The target was a DUF739 domain-containing protein.

Target sequence: MDYDLLKVKMKKNKVTYETMAKLLGLTLNGFANKINRTNSSGFYVDEANLIRQKLNLSQEEAFTIFFNN

Starting antibody Fv, numbered sequentially along each chain: VH: QVQLVQSGAEVKKPGASVKVSCKASGYTLDNSIISWVRQAPGQGIEWMGWIAGLGVFINYAQKVQGRVTMTTDRSTSTAYMDLRSLRSDDTAVYYCAREGRARLGGGGQDDAMDVWGQGTTVTVSS VL: DVVMTQSPLSLPVTLGQPASISCRSSQSLLNKHGNIELNWFQQRPGQSPRRLIYKASNRASGVPDRFSGSGSGTDFTLKISRVEAEDVGFYYCMQTVQYPYTFGGGTKVEIK

Backbone model:
Amino acid sequence: MDYDLLKVKMKKNKVTYETMAKLLGLTLNGFANKINRTNSSGFYVDEANLIRQKLNLSQEEAFTIFFNN
Amino acid sequence: QVQLVQSGAEVKKPGASVKVSCKASGYTLDNSIISWVRQAPGQGIEWMGWIAGLGVFINYAQKVQGRVTMTTDRSTSTAYMDLRSLRSDDTAVYYCAREGRARLGGGGQDDAMDVWGQGTTVTVSS
Amino acid sequence: DVVMTQSPLSLPVTLGQPASISCRSSQSLLNKHGNIELNWFQQRPGQSPRRLIYKASNRASGVPDRFSGSGSGTDFTLKISRVEAEDVGFYYCMQTVQYPYTFGGGTKVEIK
Repeated sequence: MDYDLLKVKMKKNKVTYETMAKLLGLTLNGFANKINRTNSSGFYVDEANLIRQKLNLSQEEAFTIFFNN
Repeated sequence: QVQLVQSGAEVKKPGASVKVSCKASGYTLDNSIISWVRQAPGQGIEWMGWIAGLGVFINYAQKVQGRVTMTTDRSTSTAYMDLRSLRSDDTAVYYCAREGRARLGGGGQDDAMDVWGQGTTVTVSS
Repeated sequence: DVVMTQSPLSLPVTLGQPASISCRSSQSLLNKHGNIELNWFQQRPGQSPRRLIYKASNRASGVPDRFSGSGSGTDFTLKISRVEAEDVGFYYCMQTVQYPYTFGGGTKVEIK
């Protein structure tokens, strides 16, 4: 699951689920469902771009997290 | 309602470039992925790459990497594919195809290549 | 790259009869989330492709119920239960489990 790398990057940058949920306009539960892939949920392209900017992800890191199947 | 309308046919000489446009209507490119594929005469379909609607995420197929540039223009809702250093084996019909508001991470989407442009014939001959 | 092999290459069929097209992948198309990343497309003569089936077995919107998809792992089938004249054309499978996305070589369906 490529979203495990996202969790690592959030921990490294000290960004909480609550902070990221607010950035994305999601509830805390809504964010948790996406990052844990609950009910096959996942991030949309615009959400991924906001996350990339917040965590200052490289192009390669963002690709690994959001586009690698 | 949702449509992708491509630019017209092109005839080019080897070594030239071609830029194919793909105008989206009925939705915005902001939350979508536009894939580019091509189909040579009498051949199957080859994926060339995709661009996310914001232009931030781009993935080129290795076979065309270095010769292709994909861009978007949000103000006109248009995606572009620019293929350089044309060879005769680049002769094909080029298609754009979209994924709507695509979920990322490889799961769950039911929108992959759900809308296709009409195709743009590019002929490369000396 | 994931190699997608279709058979038959040409499928002449009598109107009203069933048709069956096979697609085999060089590796499993099951992703780590339990989804099968196999799609089927139809290309009528002179037209762009249109999606028929996604995730191996789900019909796309507006696709007649005479089209069905099945299979798992590496072996997949598209069936047309009763071929109509409008079903003439090429059919392609495509995997989206990993980049580059790859298509099968196509199957030409024609009325004999």

All structures and changes in binding below came from a computational model's assessment of predicted interfaces, and none was measured.

The first step, heavy G108L, replaced a CDR-H3 glycine that had no steady contact with the target. The variant scored level with the starting design, which remained the current lead. Leucine found no partner either, so the position seemed to have room for a side chain that added little.

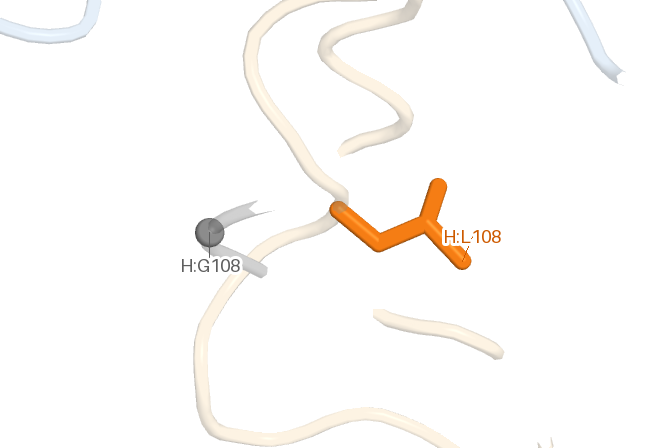
Heavy G108L, with the old binder laid onto the new pose, the old residue gray, the new one orange and no target residue (blue in close-ups) near enough to draw. In every panel, a dashed line is a polar contact in that particular model; the discussion ignores those that don't recur across predictions.

Heavy W50F changed a CDR-H2 tryptophan that rested against target Phe67. The predicted effect was positive, and the variant became the current lead. Phenylalanine touched both Phe63 and Phe67 of the target, suggesting that the smaller ring fitted this helical aromatic pair better.

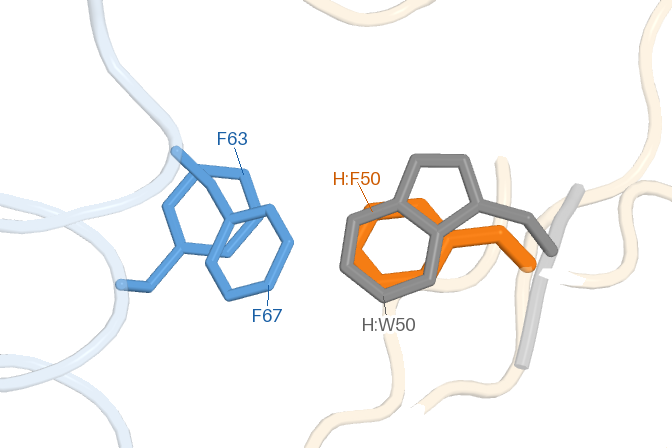
Heavy W50F with target Phe63 and Phe67.

Next came heavy L54I and light H33Y+V97L. Heavy Leu54 had no stable contact, light His33 hydrogen-bonded to target Asp2 and Arg37, and light Val97 grazed target Asn69. The combination was more likely to bind, by the model, and was carried forward. Heavy Ile54 reached target Val45 and Asn49, light Tyr33 kept the bond to Arg37, and light Leu97 stayed marginal. The added packing may have helped, but no substitution was tested alone.

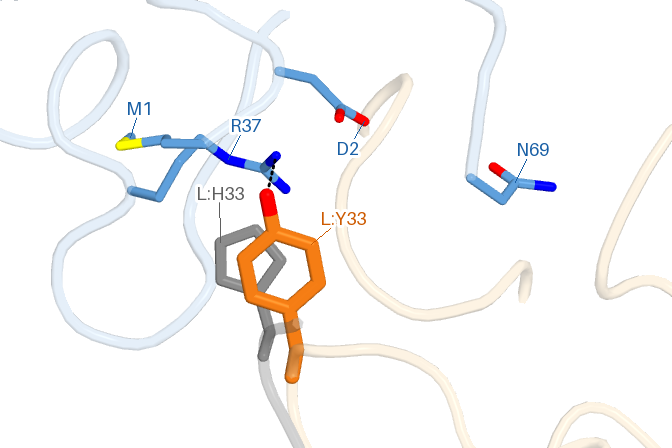
Light H33Y with target Met1, Asp2, Arg37 and Asn69.

Heavy V56T put a hydroxyl on a CDR-H2 residue that lay against target Arg52. It scored below the current lead and was dropped. Threonine touched target Asn49 instead, and heavy Ile33 lost contact with target Val45. In this background, the polar group may have cost packing without earning a hydrogen bond.

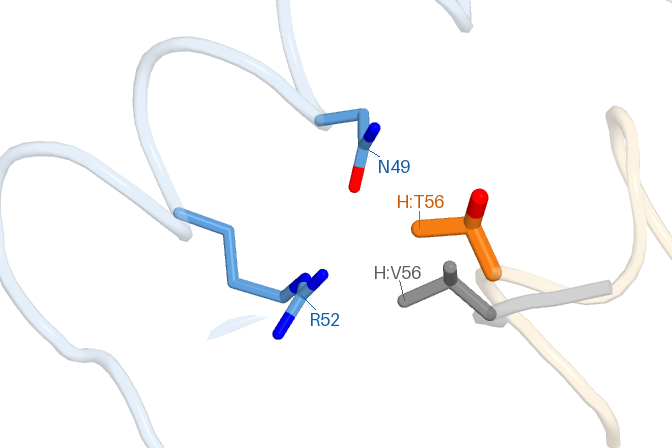
Heavy V56T with target Asn49 and Arg52.

Heavy F50S removed the ring that contacted target Phe63 and Phe67. The predicted loss was large, and the current lead stayed. The model could no longer place the antibody with confidence. Serine was probably too small and polar to cover a surface that both tryptophan and phenylalanine had engaged.

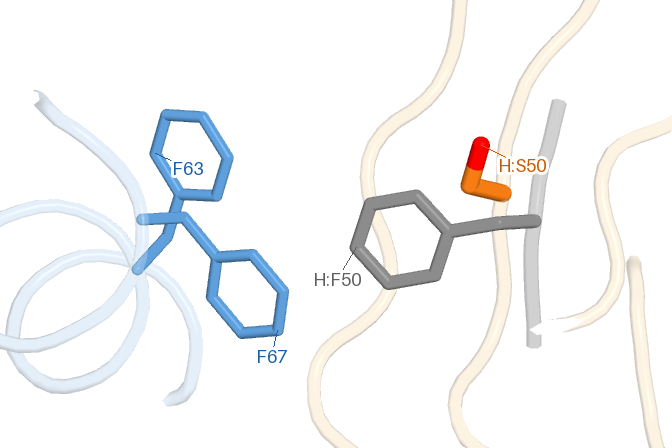
Heavy F50S with target Phe63 and Phe67.

Heavy F57R replaced a CDR-H2 ring nestled among target Val45, Ala48, Asn49, Arg52, Ala62 and Phe67. By the model, this variant was far less likely to bind, and it was discarded. No reliable binding arrangement emerged. A positive charge would plausibly be unwelcome in a largely nonpolar site bordered by a target arginine.

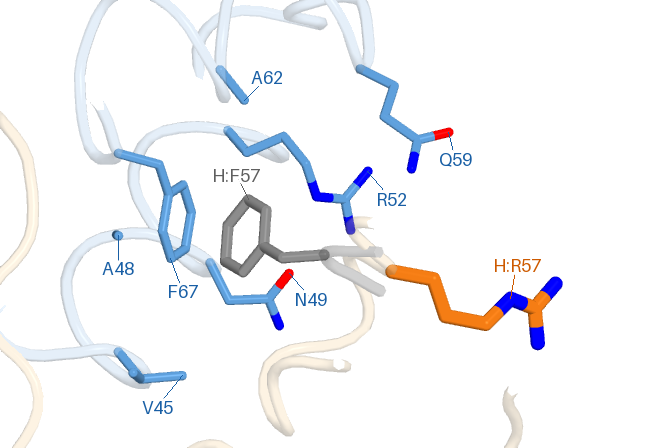
Heavy F57R laid onto the earlier design's pose, with target Val45, Ala48, Asn49, Arg52, Gln59, Ala62 and Phe67.

The following step was heavy V56T+A102L+G106S+G108Q. Heavy Val56 leaned on target Arg52, heavy Ala102 brushed target Phe43 and Tyr44, heavy Gly106 skimmed target Arg37 and Asn69, and heavy Gly108 had no steady partner. Together they gave a predicted gain and formed the new current lead.

Heavy Ser106 hydrogen-bonded to target Asp2 and the backbone of Asn69, and used its own backbone to bond to Asp2 and Arg37. Heavy Leu102 met target Tyr44, while heavy Gln108 lightly touched target Arg37 and Ser40. Heavy Thr56, unfavorable alone, now hydrogen-bonded to target Asn49. The new polar network was a plausible cause, though the credit could not be divided.

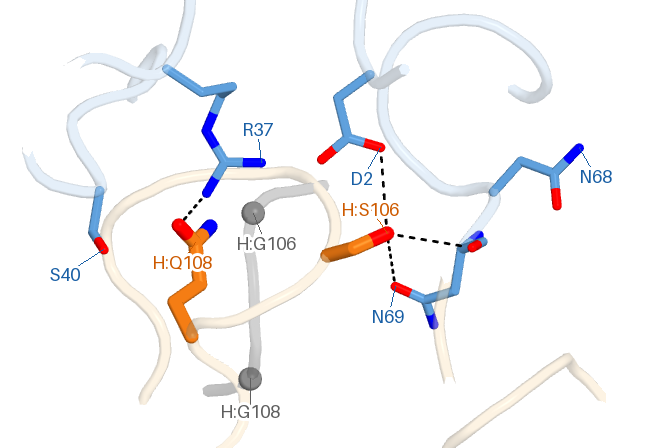
Heavy G106S+G108Q with target Asp2, Arg37, Ser40, Asn68 and Asn69.

Heavy G107R altered a CDR-H3 glycine with no lasting target contact. The predicted effect was strongly negative, so the current lead was kept. Arginine gained no steady partner, and heavy Asn31 in CDR-H1 lost its hydrogen bonds to target Val45 and Asp46. The loop may have needed glycine's flexibility here to seat the antibody.

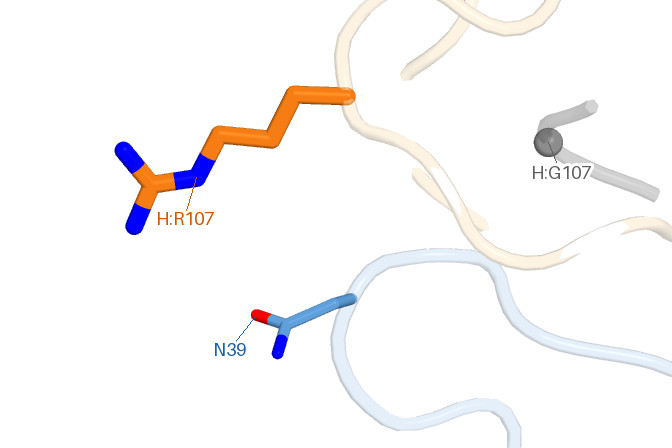
Heavy G107R, with the old binder laid onto the new pose, near target Asn39.

Heavy L29F+G107R+Q109Y and light I36T changed four residues that all lacked steady contact with the target. The variant scored below the current lead and was set aside. The replacements also made no steady contact, but heavy Arg103 left target Ser41 and came near target Lys34, a like charge. Heavy Ser106 lost its backbone bond to target Asp2. Any harm seemed indirect, and the contacts did not explain why it was milder than with heavy G107R alone.

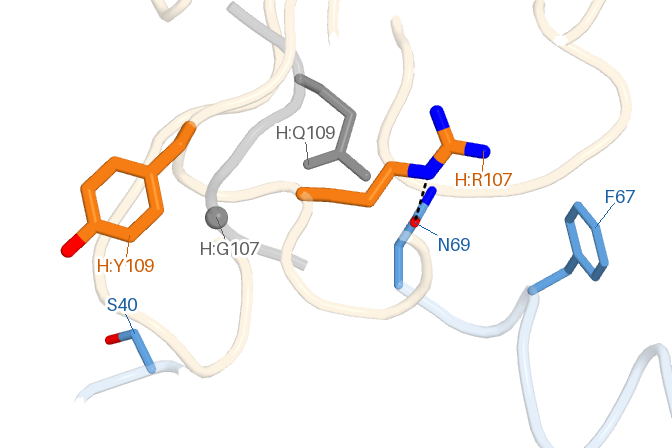
Heavy G107R+Q109Y, with the old binder laid onto the new pose, near target Ser40, Phe67 and Asn69.

Heavy F57V+R103Q+L104M was combined with light Y33F. Heavy Phe57 filled its helical site, and heavy Arg103 lay along target Ser41, Gly42 and Tyr44. Heavy Leu104 touched target Tyr44, Val45, Phe66 and Phe67, with backbone bonds to Tyr3 and Phe43. Light Tyr33 touched target Arg37 and bonded to the backbone of Asp2.

The result was a large predicted loss, and nothing was retained. Heavy Val57 reached only target Phe67, and light Phe33, lacking a hydroxyl, lost target Asp2. Heavy Gln103 bonded to the backbone of target Gly42, while heavy Met104 kept both backbone bonds but traded target Tyr44 for Ala48. The underfilled site at heavy 57 was a likely contributor, though not isolated.

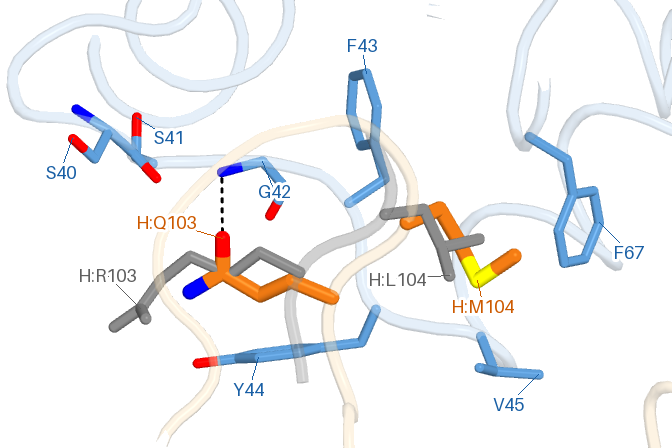
Heavy R103Q+L104M with target Ser40, Ser41, Gly42, Phe43, Tyr44, Val45 and Phe67.

In the step with heavy I33L+E99N and light T96S, heavy Ile33 had touched target Phe67, heavy Glu99 had no regular partner, and light Thr96 had a backbone bond to target Asn69. The predicted effect was negative, leaving the current lead in place. Heavy Leu33 kept its contact and heavy Asn99 made none, but light Ser96 lost its bond and heavy Leu102 left target Tyr44. Small shifts may have loosened the interface.

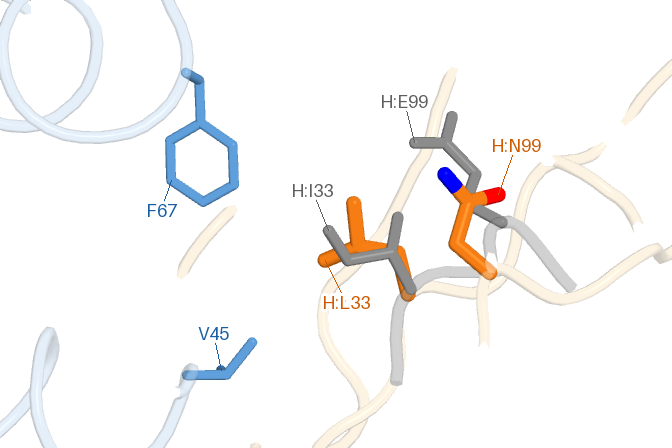
Heavy I33L+E99N with target Val45 and Phe67.

Heavy L102P exchanged a CDR-H3 leucine that rested on target Tyr44. The variant scored above the current lead and replaced it. Proline only grazed target Phe43, Tyr44 and Val45, but heavy Arg101 regained target Tyr44 and heavy Gln108 settled against target Arg37. Bonds to target Asn69 were lost. Proline restricts the backbone, so it may have helped by holding the loop in a suitable shape.

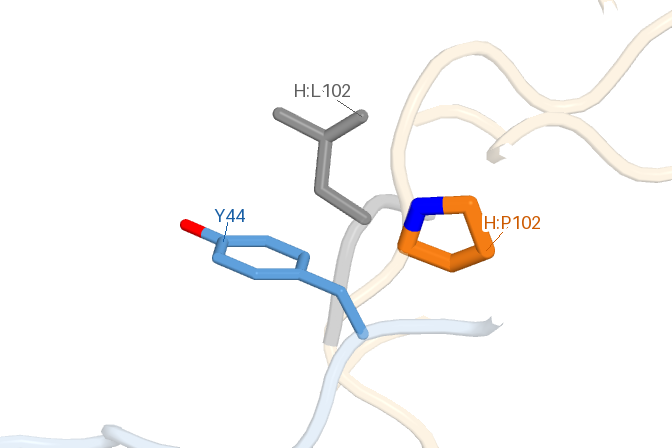
Heavy L102P with target Tyr44.

Heavy I33L+P102L came with light Q98H. Heavy Ile33 was just within reach of target Val45 and Phe67, heavy Pro102 brushed target Phe43, Tyr44 and Val45, and light Gln98 had no steady contact. This design was less likely to bind, by the model, and was not kept. The leucines touched target Phe67 and Tyr44 respectively, and light His98 found no partner. Heavy Arg101 and Gln108 lost the packing they had just gained, consistent with proline having organized the loop.

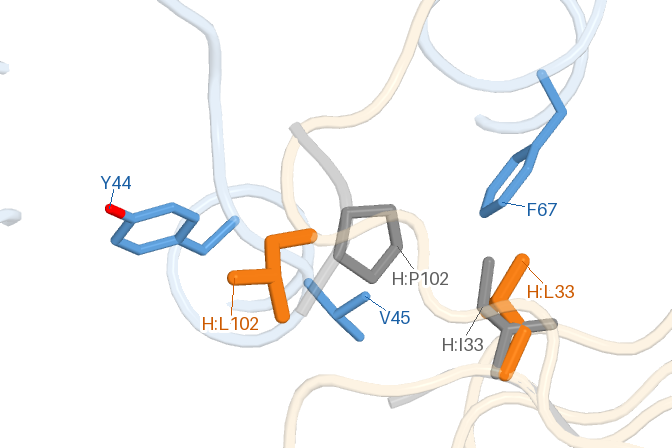
Heavy I33L+P102L with target Tyr44, Val45 and Phe67.

Heavy G105Y added a ring to a CDR-H3 glycine whose backbone bonded to that of target Phe66. It scored far below the current lead and was dropped. Tyrosine lay against target Arg37, but the bond to Phe66 vanished, as did the backbone bonds from heavy Ser106 to target Asp2 and Arg37. The bulk probably pushed the loop out of position.

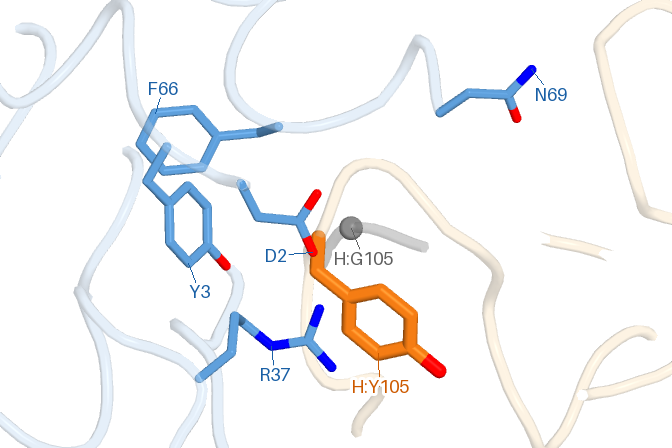
Heavy G105Y with target Asp2, Tyr3, Arg37, Phe66 and Asn69.

Heavy I33L was then tried alone, at the CDR-H1 residue that lightly touched target Val45 and Phe67. The predicted effect was neutral, and the current lead stood. Leucine sat against Phe67 with no other contacts changing, which suggested that its companion substitutions had caused the earlier losses.

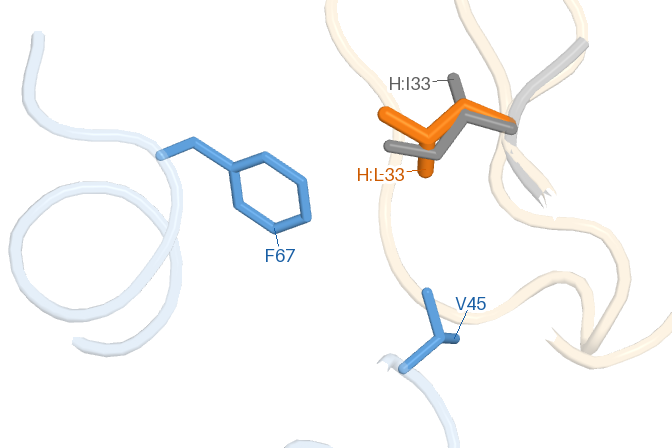
Heavy I33L with target Val45 and Phe67.

Heavy A52M+F57Y+R101T was joined by light Y33F. Heavy Ala52 grazed target Val45, heavy Phe57 occupied its helical site, and heavy Arg101 rested on target Tyr44. Light Tyr33 touched target Met1, Asp2 and Arg37, bonding to the backbone of Asp2. The predicted loss was large, and the current lead was unchanged.

Heavy Met52 reached target Val45 and Phe67, but heavy Tyr57 kept only target Ala62 and Phe67. Heavy Thr101 scarcely met target Tyr44, and light Phe33 again lost target Asp2. Methionine and the added hydroxyl may have crowded CDR-H2, although no single cause could be assigned.

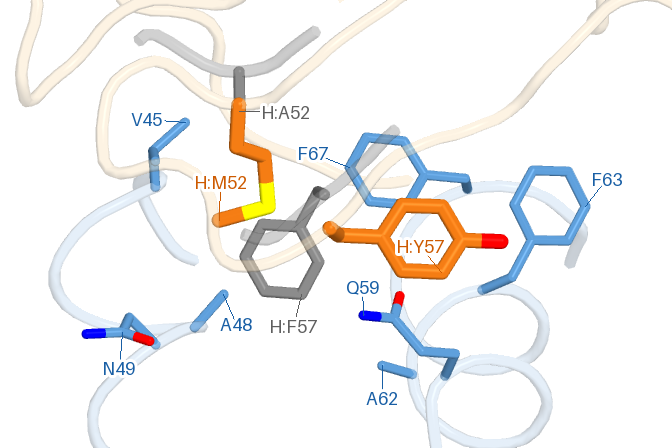
Heavy A52M+F57Y with target Val45, Ala48, Asn49, Gln59, Ala62, Phe63 and Phe67.

The best design overall carried heavy W50F+L54I+V56T+A102P+G106S+G108Q and light H33Y+V97L. It scored far above the starting design, and its predicted interface was confident.

Final sequence: VH: QVQLVQSGAEVKKPGASVKVSCKASGYTLDNSIISWVRQAPGQGIEWMGFIAGIGTFINYAQKVQGRVTMTTDRSTSTAYMDLRSLRSDDTAVYYCAREGRPRLGSGQQDDAMDVWGQGTTVTVSS VL: DVVMTQSPLSLPVTLGQPASISCRSSQSLLNKYGNIELNWFQQRPGQSPRRLIYKASNRASGVPDRFSGSGSGTDFTLKISRVEAEDVGFYYCMQTLQYPYTFGGGTKVEIK

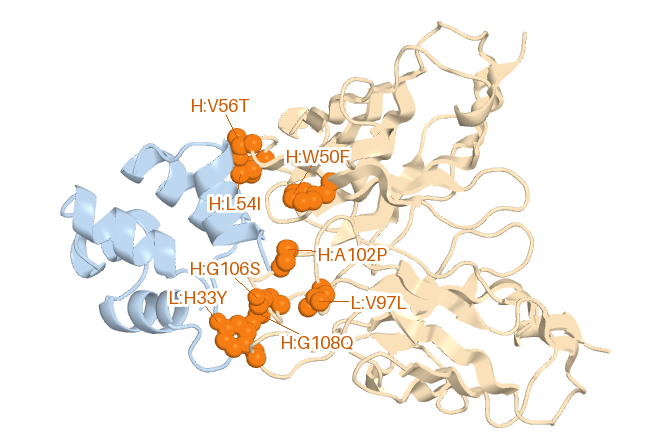
The final complex, with the target pale blue, the binder pale orange and side chains that differ from the start as orange spheres.

The predictions favored nonpolar cover for the target's helical surface around Val45, Ala48, Phe63, Phe66 and Phe67. Phenylalanine suited heavy 50 and 57, supported by heavy Ile54 and Leu104. Along the target's loops, they favored a CDR-H3 with proline at heavy 102, glycine at heavy 105 and 107, and backbone bonds from heavy 104 to 106. Heavy Arg101 and Arg103 flanked target Tyr44.

Polar partners completed the favored interface, though their individual value was less certain. Heavy Asn31 met target Asp46, heavy Thr56 met target Asn49, and heavy Ser106 and light Tyr33 engaged target Asp2 and Arg37, with light Lys32 forming a salt bridge to Asp2. The predictions argued most clearly against a small polar residue at heavy 50, a positive charge at heavy 57, and bulky side chains at heavy 105 or 107.